# Designing a minibinder against integration host factor subunit alpha

The target is bacterial integration host factor subunit alpha.

Target sequence: MTKADIIEGVYEKVGFSKKESAEIVELVFDTLKETLERGDKIKISGFGNFQVRQKKARVGRNPQTGKEIEISARRVLTFRPSQVLKSALNGEAPPEDHAEIDAREEAAADAAEARGEDFDEEGMEDMEG

Starting binder sequence: QIADLKVDLDGDDEDDAIAQAIYGAAYYLANGGDRARKILKEILKTFSDSNPKAKEFYEILEQ

Predicted structure:
């Protein structure tokens, strides 16, 4: 899935011209990149939250050889879908308290990060939902 | 059930990583017409404070 595929989707589904659809998608991507480069979170109502996390360099161990290895620092982008988005994808109405649920899950994620508990140390997920 | 999406920004292409995170979650909604409009509207609203073009497009969708 590419930026061009997203532009085509906006044109076909939303009804802007192709030129306007491209302009909208470019502006969305540029704004996301600028915001995330500053280290800010992005919260989009009814869609989800974006956060960049800096993973520090650390010493790991190769489980097959037992040798210590250095795991380099890296940036990981996390997207957490809102309850509204999750419900829509399941064909369900969102729960009445969806905003409270979203806030609770974000606080739990922030607390886990503060304790040094990363969500996905075991590798990156495929793009499958 | 959608799980959290995580991508490595220091890999090949930051634009591709961002596109995968956004589109992977929104792809199912884009097939629904009205849902695609609603999602785009919320995205543009979120950026309206920092980008005047986003505000212009958001206001068009309000009508």
């Amino acid at each position: 899935m590419t930026k061009a595929d997203i532009i085509e989707g906006v044109y076909e589904k939303v009804g802007f011209s192709k030129k306007e659809s491209a302009e909208i998608v470019e502006l969305v991507f540029d704004t996301l990149k600028e915001t995330l480069e500053r280290g800010d979170k992005i919260k989009i109502s009814g869609f989800g939250n974006f956060q960049v996390r800096q993973k520090k360099a650390r010493v790991g161990r190769n489980p097959q050889t037992g040798k210590e290895i250095e795991i380099s620092a890296r940036r990981v982008l996390t997207f957490r879908p809102s309850q509204v988005l999750k419900s829509a994808l399941n064909g369900e109405a969102p729960p009445e308290d969806h905003a409270e649920i979203d806030a609770r899950e974000e606080a739990a994620a922030d607390a886990a990060e503060a304790r040094g508990e990363d969500f996905d140390e075991e590798g990156m997920e495929d793009m499958e939902g | 059930q959608i799980a959290d999406l995580k991508v490595d920004l220091d890999g090949d292409d930051e634009d591709d990583a961002i596109a995968q995170a956004i589109y992977g979650a929104a792809y199912y909604l884009a097939n629904g017409g009205d849902r695609a409009r609603k999602i785009l509207k919320e995205i543009l609203k979120t950026f309206s404070d920092s980008n005047p073009k986003a505000k212009e497009f958001y206001e068009i969708l309000e009508q």

None of these binders has been made or tested, so every structure and binding effect is a prediction.

## Trial 1: L29F and F57Y

L29F changes a first-helix leucine with no stable target contact, and F57Y a third-helix ring lying against target Phe16, Glu20, Glu23 and Ile24. The predicted hold on the target is tighter.

The binder's new Phe29 reaches target Ile6 and Val10, while its Tyr57 keeps the old contacts, adds target Leu27 and hydrogen-bonds to target Glu23. Either gain could be responsible. This design becomes the parent sequence, the best so far, on which further mutations are made.

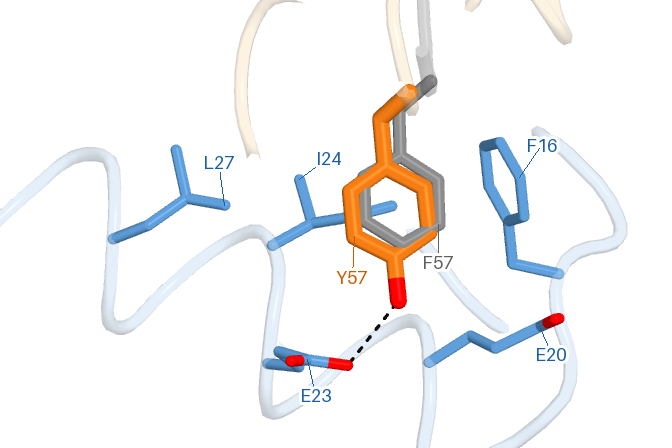
F57Y beside target Phe16, Glu20, Glu23, Ile24 and Leu27, with the old side chain gray, the new one orange and target residues blue. Here and below, any dashes link polar atoms that lie close in one sampled model; some don't hold up in repeat predictions, and the text doesn't count them.

## Trial 2: A54I

Binder Ala54, in the third helix, only grazes target Leu27. With A54I, the predicted interface is about as good as that of the parent sequence.

Isoleucine packs against that leucine, but binder Asn51 and Lys53 lose polar contacts, perhaps cancelling the gain. Alanine stays.

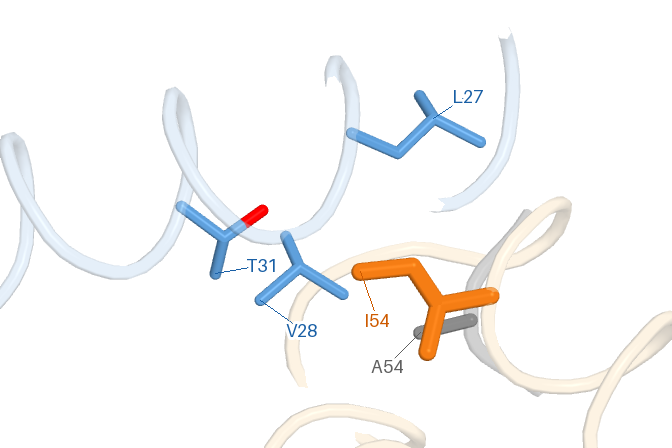
A54I with target Leu27, Val28 and Thr31.

## Trial 3: A26L

Binder Ala26, in the first helix, touches target Met1. Relative to the parent sequence, A26L is predicted to favor complex formation.

Leucine reaches target Ile6 and Val28, probably filling hydrophobic space that a methyl group leaves empty. A26L joins the parent sequence.

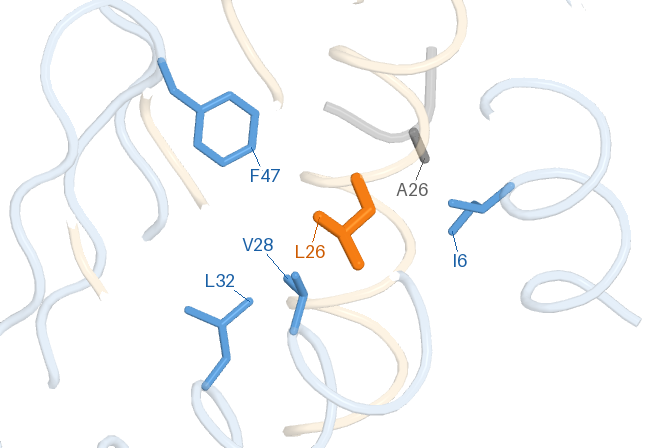
A26L with target Ile6, Val28, Leu32 and Phe47, the old binder overlaid on the new pose.

## Trial 4: F47Y

Binder Phe47, in the second helix, rests on target Thr31 and Leu32. With F47Y applied, predicted binding is reduced.

Tyrosine touches the same residues without gaining a hydrogen bond, so its hydroxyl may be a burden in largely nonpolar surroundings. The mutation is dropped.

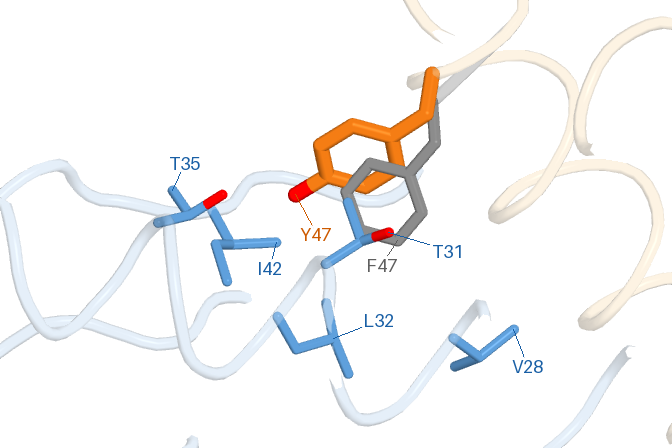
F47Y with target Val28, Thr31, Leu32, Thr35 and Ile42.

## Trial 5: I2L and F47L

I2L alters a loop residue touching target Pro81, Lys86 and Leu89, and F47L replaces the ring on target Thr31 and Leu32. Predicted binding goes up.

Both leucines keep those contacts, with binder Leu2 adding target Leu85 and binder Leu47 adding target Val28. A better hydrophobic fit at either site could explain the result. Both enter the parent sequence.

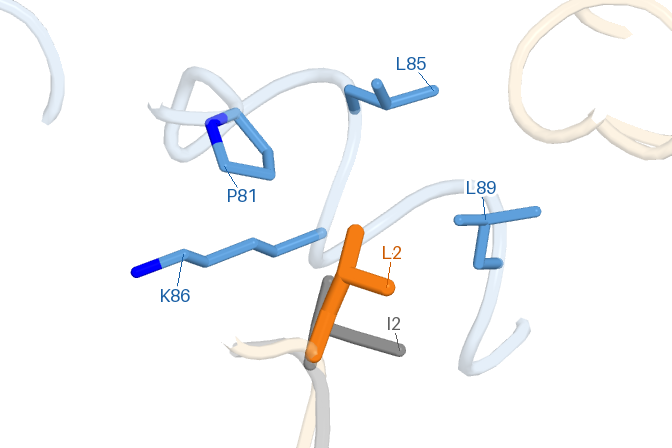
I2L with target Pro81, Leu85, Lys86 and Leu89.

## Trial 6: V7I and Y23K

Binder Val7, in the strand, packs against target Leu77 and shares a backbone hydrogen bond with it. Binder Tyr23, in the first helix, covers target Met1, Lys3, Ile6 and Phe29. If V7I and Y23K were made, binding would be expected to suffer.

Binder Ile7 retains only the backbone bond, and binder Lys23 loses contact with target Lys3, possibly through charge repulsion. Neither is kept.

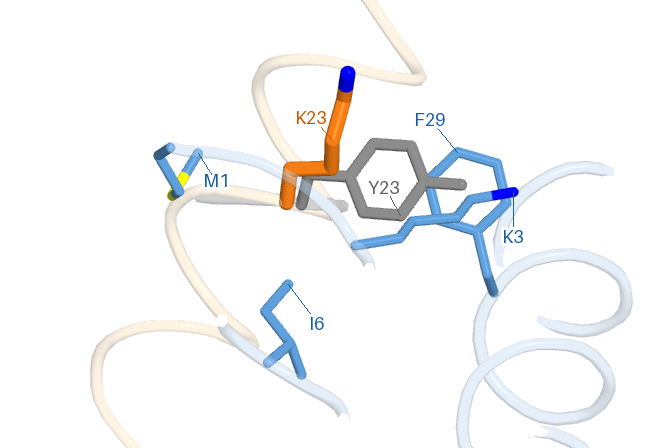
Y23K with target Met1, Lys3, Ile6 and Phe29.

## Trial 7: I22M and A25Y

In the first helix, binder Ile22 contacts target Phe29, Leu32, Lys33 and Leu36, while binder Ala25 sits against target Phe47, Phe50 and Phe79. With I22M and A25Y, the modelled hold is much looser.

Methionine touches only target Phe29 and Phe50, and tyrosine only target Phe47. The large ring may not fit where alanine does, though methionine could share the blame. Both are discarded.

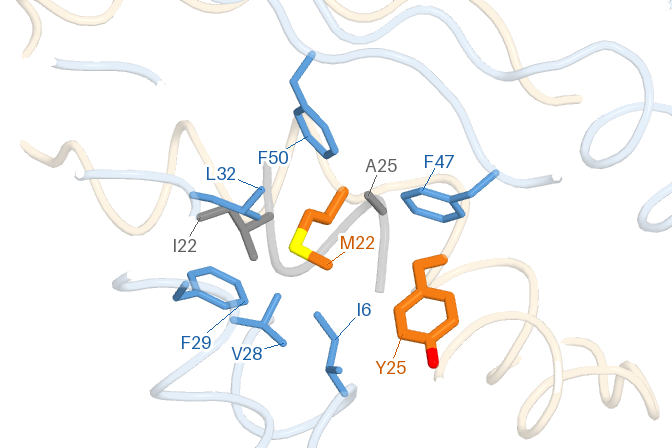
I22M and A25Y with target Ile6, Val28, Phe29, Leu32, Phe47 and Phe50, the old binder overlaid on the new pose.

## Trial 8: D15E and A19E

Binder Asp15 forms a salt bridge with target Lys33 near target Glu37, and binder Ala19, one helical turn along, touches target Phe29. With D15E and A19E, the computed interface roughly equals that of the parent sequence.

Both glutamates pair with target Lys33, but the like charge of target Glu37 remains close. A second acid sharing one lysine may add little. The parent sequence stands.

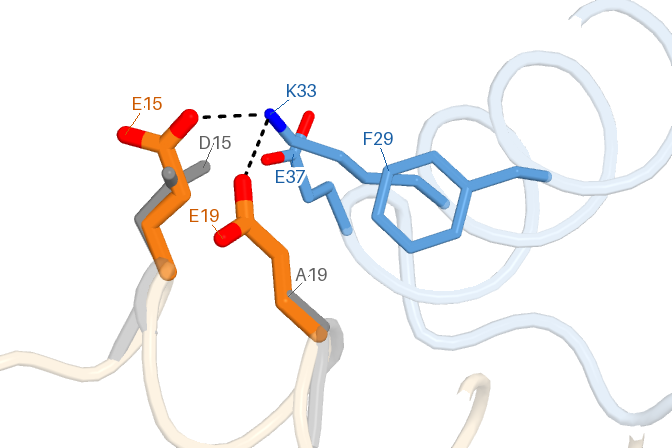
D15E and A19E with target Phe29, Lys33 and Glu37.

## Trial 9: I22M and G24P

I22M again replaces the isoleucine on target Phe29, Leu32, Lys33 and Leu36, while G24P changes a first-helix glycine that brushes target Met1. The pair is predicted to strongly disfavor complex formation.

Methionine shifts to target Ile6, Phe29, Phe47 and Phe50, and proline makes only glancing contacts. Proline cannot donate a backbone hydrogen bond and may distort the helix, although its effect is not isolated. Neither is retained.

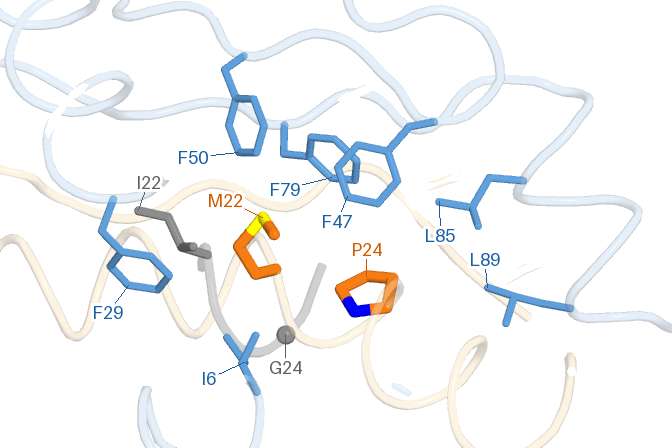
I22M and G24P with target Ile6, Phe29, Phe47, Phe50, Phe79, Leu85 and Leu89, the old binder overlaid on the new pose.

## Trial 10: Y57R and L61Y

In the third helix, binder Tyr57 spans target Phe16, Glu20, Glu23, Ile24 and Leu27, and binder Leu61 touches target Phe16. With Y57R and L61Y applied, expected binding is reduced.

Arginine makes a salt bridge to target Glu23 but packs only against target Ile24. The new tyrosine touches target Val14 and Phe16. These gains apparently fail to replace the old ring's broad coverage, and both mutations are dropped.

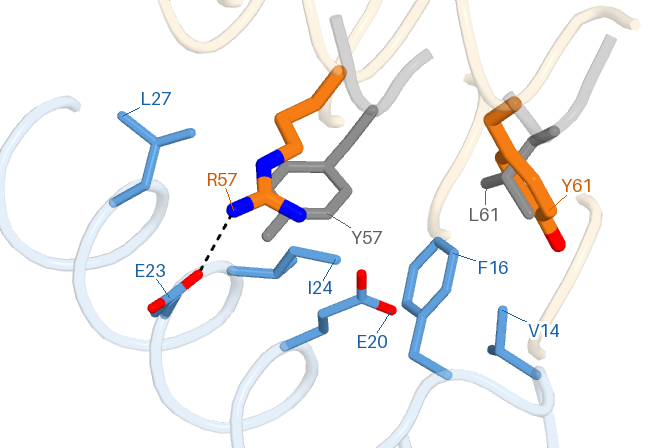
Y57R and L61Y with target Val14, Phe16, Glu20, Glu23, Ile24 and Leu27.

## Trial 11: E14Q and E42W

E14Q changes a first-helix glutamate paired with target Arg75, and E42W a second-helix glutamate touching target Ser45. Predicted binding goes down.

Glutamine reduces the salt bridge to a hydrogen bond, while tryptophan extends to target Gly46 and Val84. The lost charge may outweigh the added packing. The parent sequence is unchanged.

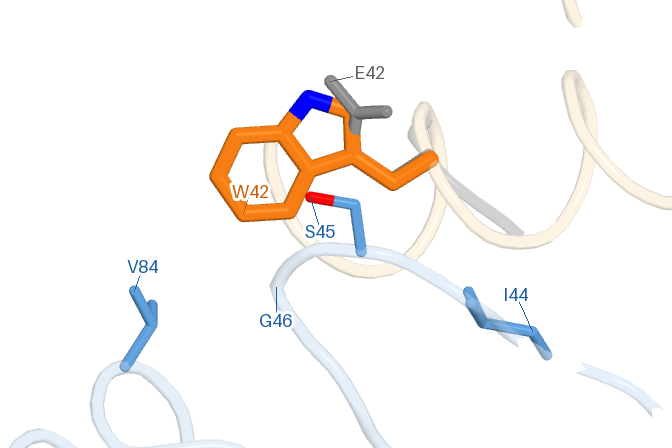
E42W with target Ile44, Ser45, Gly46 and Val84.

## Trial 12: D4N and A21E

Binder Asp4, in a loop, touches target Thr78 and forms a salt bridge with target Arg80. Binder Ala21, in the first helix, contacts target Leu77. If D4N and A21E were made, binding would be expected to weaken.

Asparagine loses the salt bridge. Glutamate hydrogen-bonds to the backbone of target Phe79 but puts a charge among hydrophobic side chains. Either could be costly, and neither is kept.

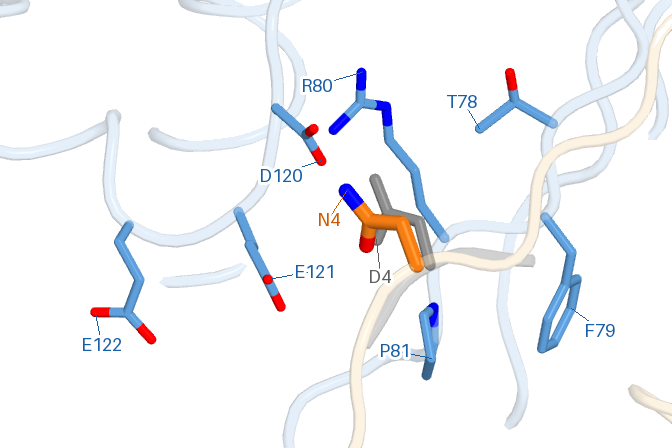
D4N with target Thr78, Phe79, Arg80, Pro81, Asp120, Glu121 and Glu122.

## Trial 13: V7T

Binder Val7 meets target Leu77 through both backbone and side chain. With V7T, the predicted hold is looser.

Threonine preserves the backbone bond but loses the packing, as isoleucine does in trial 6. The site seems to prefer both valine's size and its nonpolar character. Valine stays.

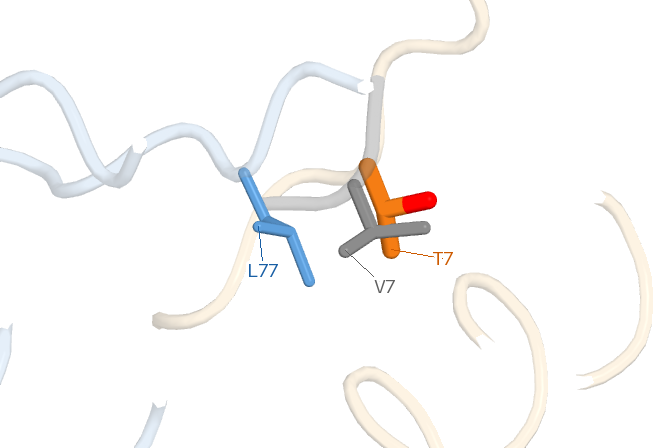
V7T with target Leu77.

## Trial 14: K6E and R35E

Binder Lys6, in the strand, touches target Val76 and Thr78 and pairs with target Asp120. Binder Arg35, in the second helix, touches target Ala88 and hydrogen-bonds to the backbone of target Glu92. With K6E and R35E, the modelled interface is about level with that of the parent sequence.

Both glutamates keep the packing and lose the polar links, suggesting that those links to target loops matter little. The mutations are not adopted.

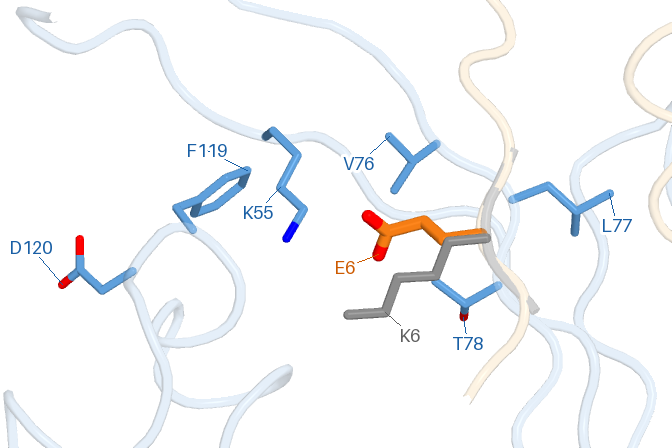
K6E with target Lys55, Val76, Leu77, Thr78, Phe119 and Asp120.

## Trial 15: K6R and L47D

K6R changes the lysine paired with target Asp120, and L47D the leucine against target Val28, Thr31 and Leu32. Together they are predicted to strongly disfavor complex formation.

The binder cannot be placed reliably, so new contacts are unknown. Since position 6 appears to tolerate charge reversal, aspartate in a hydrophobic site is the likelier cause. Both are rejected.

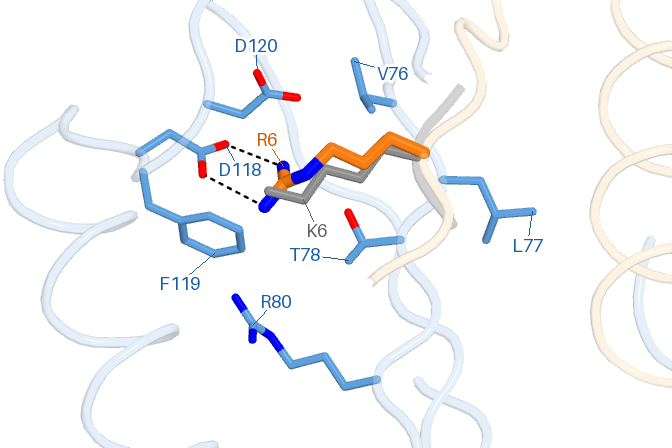
K6R with target Val76, Leu77, Thr78, Arg80, Asp118, Phe119 and Asp120.

## Trial 16: E14F and I60F

Binder Glu14 pairs with target Arg75, and binder Ile60, in the third helix, touches target Phe16. With E14F and I60F applied, computed binding is greatly reduced.

Binder Phe14 lies against target Glu37 and Arg75 with no salt bridge, while binder Phe60 finds no new partner. As in trial 11, the lost charge is a plausible but unproven cause. Neither is carried forward.

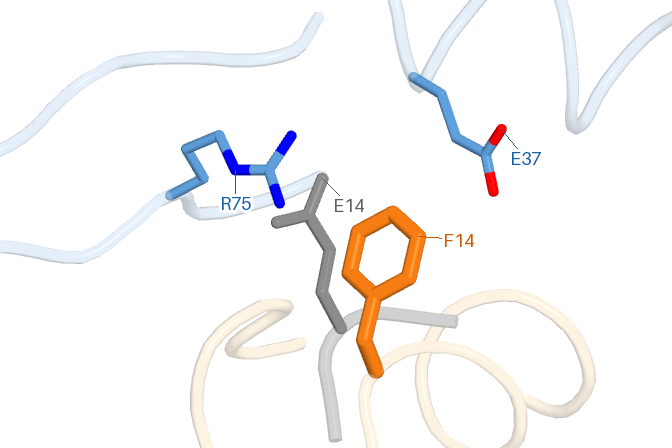
E14F with target Glu37 and Arg75.

## Trial 17: Y28S and R35K

Y28S changes a first-helix ring on target Phe79, Leu85 and Leu89, and R35K the arginine contacting target Ala88 and Glu92. Predicted binding stays put.

Serine scarcely reaches the two leucines, and lysine keeps only target Ala88. New contacts from binder Tyr27 to target Asp5 and Ile6 may compensate, but the tolerance is not clearly explained. The parent sequence remains.

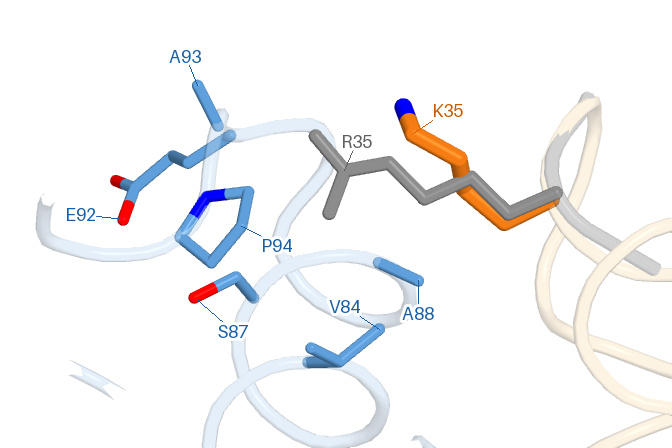
R35K with target Val84, Ser87, Ala88, Glu92, Ala93 and Pro94.

## Trial 18: D10Q and A30G

Binder Asp10, in a loop, holds target Arg75 by packing, a salt bridge and a hydrogen bond to its backbone. Binder Ala30, in the first helix, lightly touches target Ile6, Gly9 and Lys13. If D10Q and A30G were made, binding would be expected to fall sharply.

Glutamine loses all three links and merely skims target Arg74, while glycine has no lasting contact. Losing the arginine anchor probably matters most, though glycine may also destabilize the helix. Both are dropped.

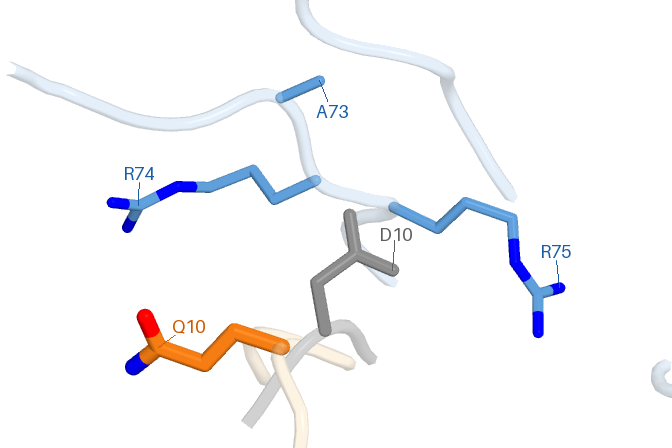
D10Q with target Ala73, Arg74 and Arg75.

## Trial 19: A25V and R35T

A25V changes the alanine against target Phe47, Phe50 and Phe79, and R35T the arginine contacting target Ala88 and Glu92. The predicted hold is much looser.

Valine keeps only target Phe47, threonine has no stable contact, and packing along the binder's strand thins. Position 35 accepts other substitutions, so crowding at position 25 is the likelier explanation, consistent with trial 7. Neither is kept.

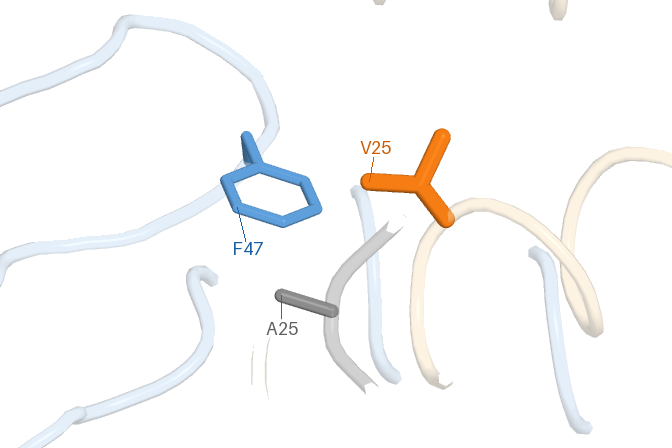
A25V with target Phe47, the old binder overlaid on the new pose.

## The best design

The overall best comes from trial 5 and carries I2L, A26L, L29F, F47L and F57Y. It is predicted to bind far better than the starting design, with a confidently modelled interface.

Final sequence: QLADLKVDLDGDDEDDAIAQAIYGALYYFANGGDRARKILKEILKTLSDSNPKAKEYYEILEQ

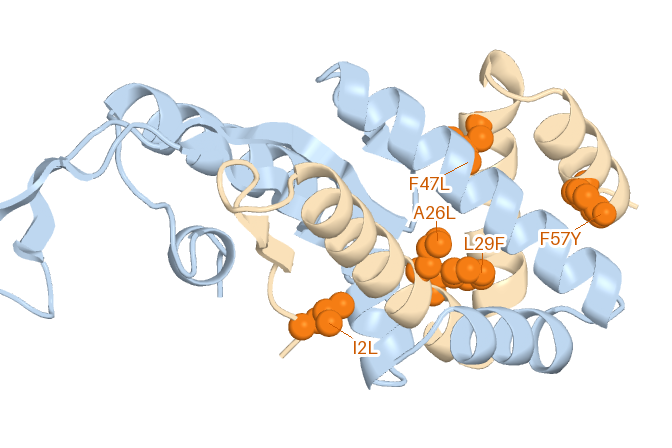
The final complex, with the target pale blue, the binder pale orange and the side chains that differ from the start as orange spheres.

## What this target wants from a binder

The predictions favor a binder strand whose residues 5, 7 and 9 pair with the backbone of target Phe79, Leu77 and Arg75, with valine at position 7. Around it, they favor acids: binder Asp4 for target Arg80, and binder Asp10 and Glu14 for target Arg75.

Against the target's hydrophobic surface, they favor well-fitted nonpolar side chains: binder Ile22, Leu26 and Leu47, with a small alanine at position 25. The best design also has leucine at position 2, phenylalanine at 29, and tyrosines at 23 and 57, the latter combining broad packing with a hydrogen bond to target Glu23. Of the adopted mutations, only A26L is supported by a trial of its own. Binder positions 6, 28, 35 and 54 appear more forgiving.

The predictions argue against neutralizing the arginine-facing acids, enlarging position 25, placing a hydroxyl or charge at position 47, and putting proline within the first helix, although most of these lessons come from paired mutations.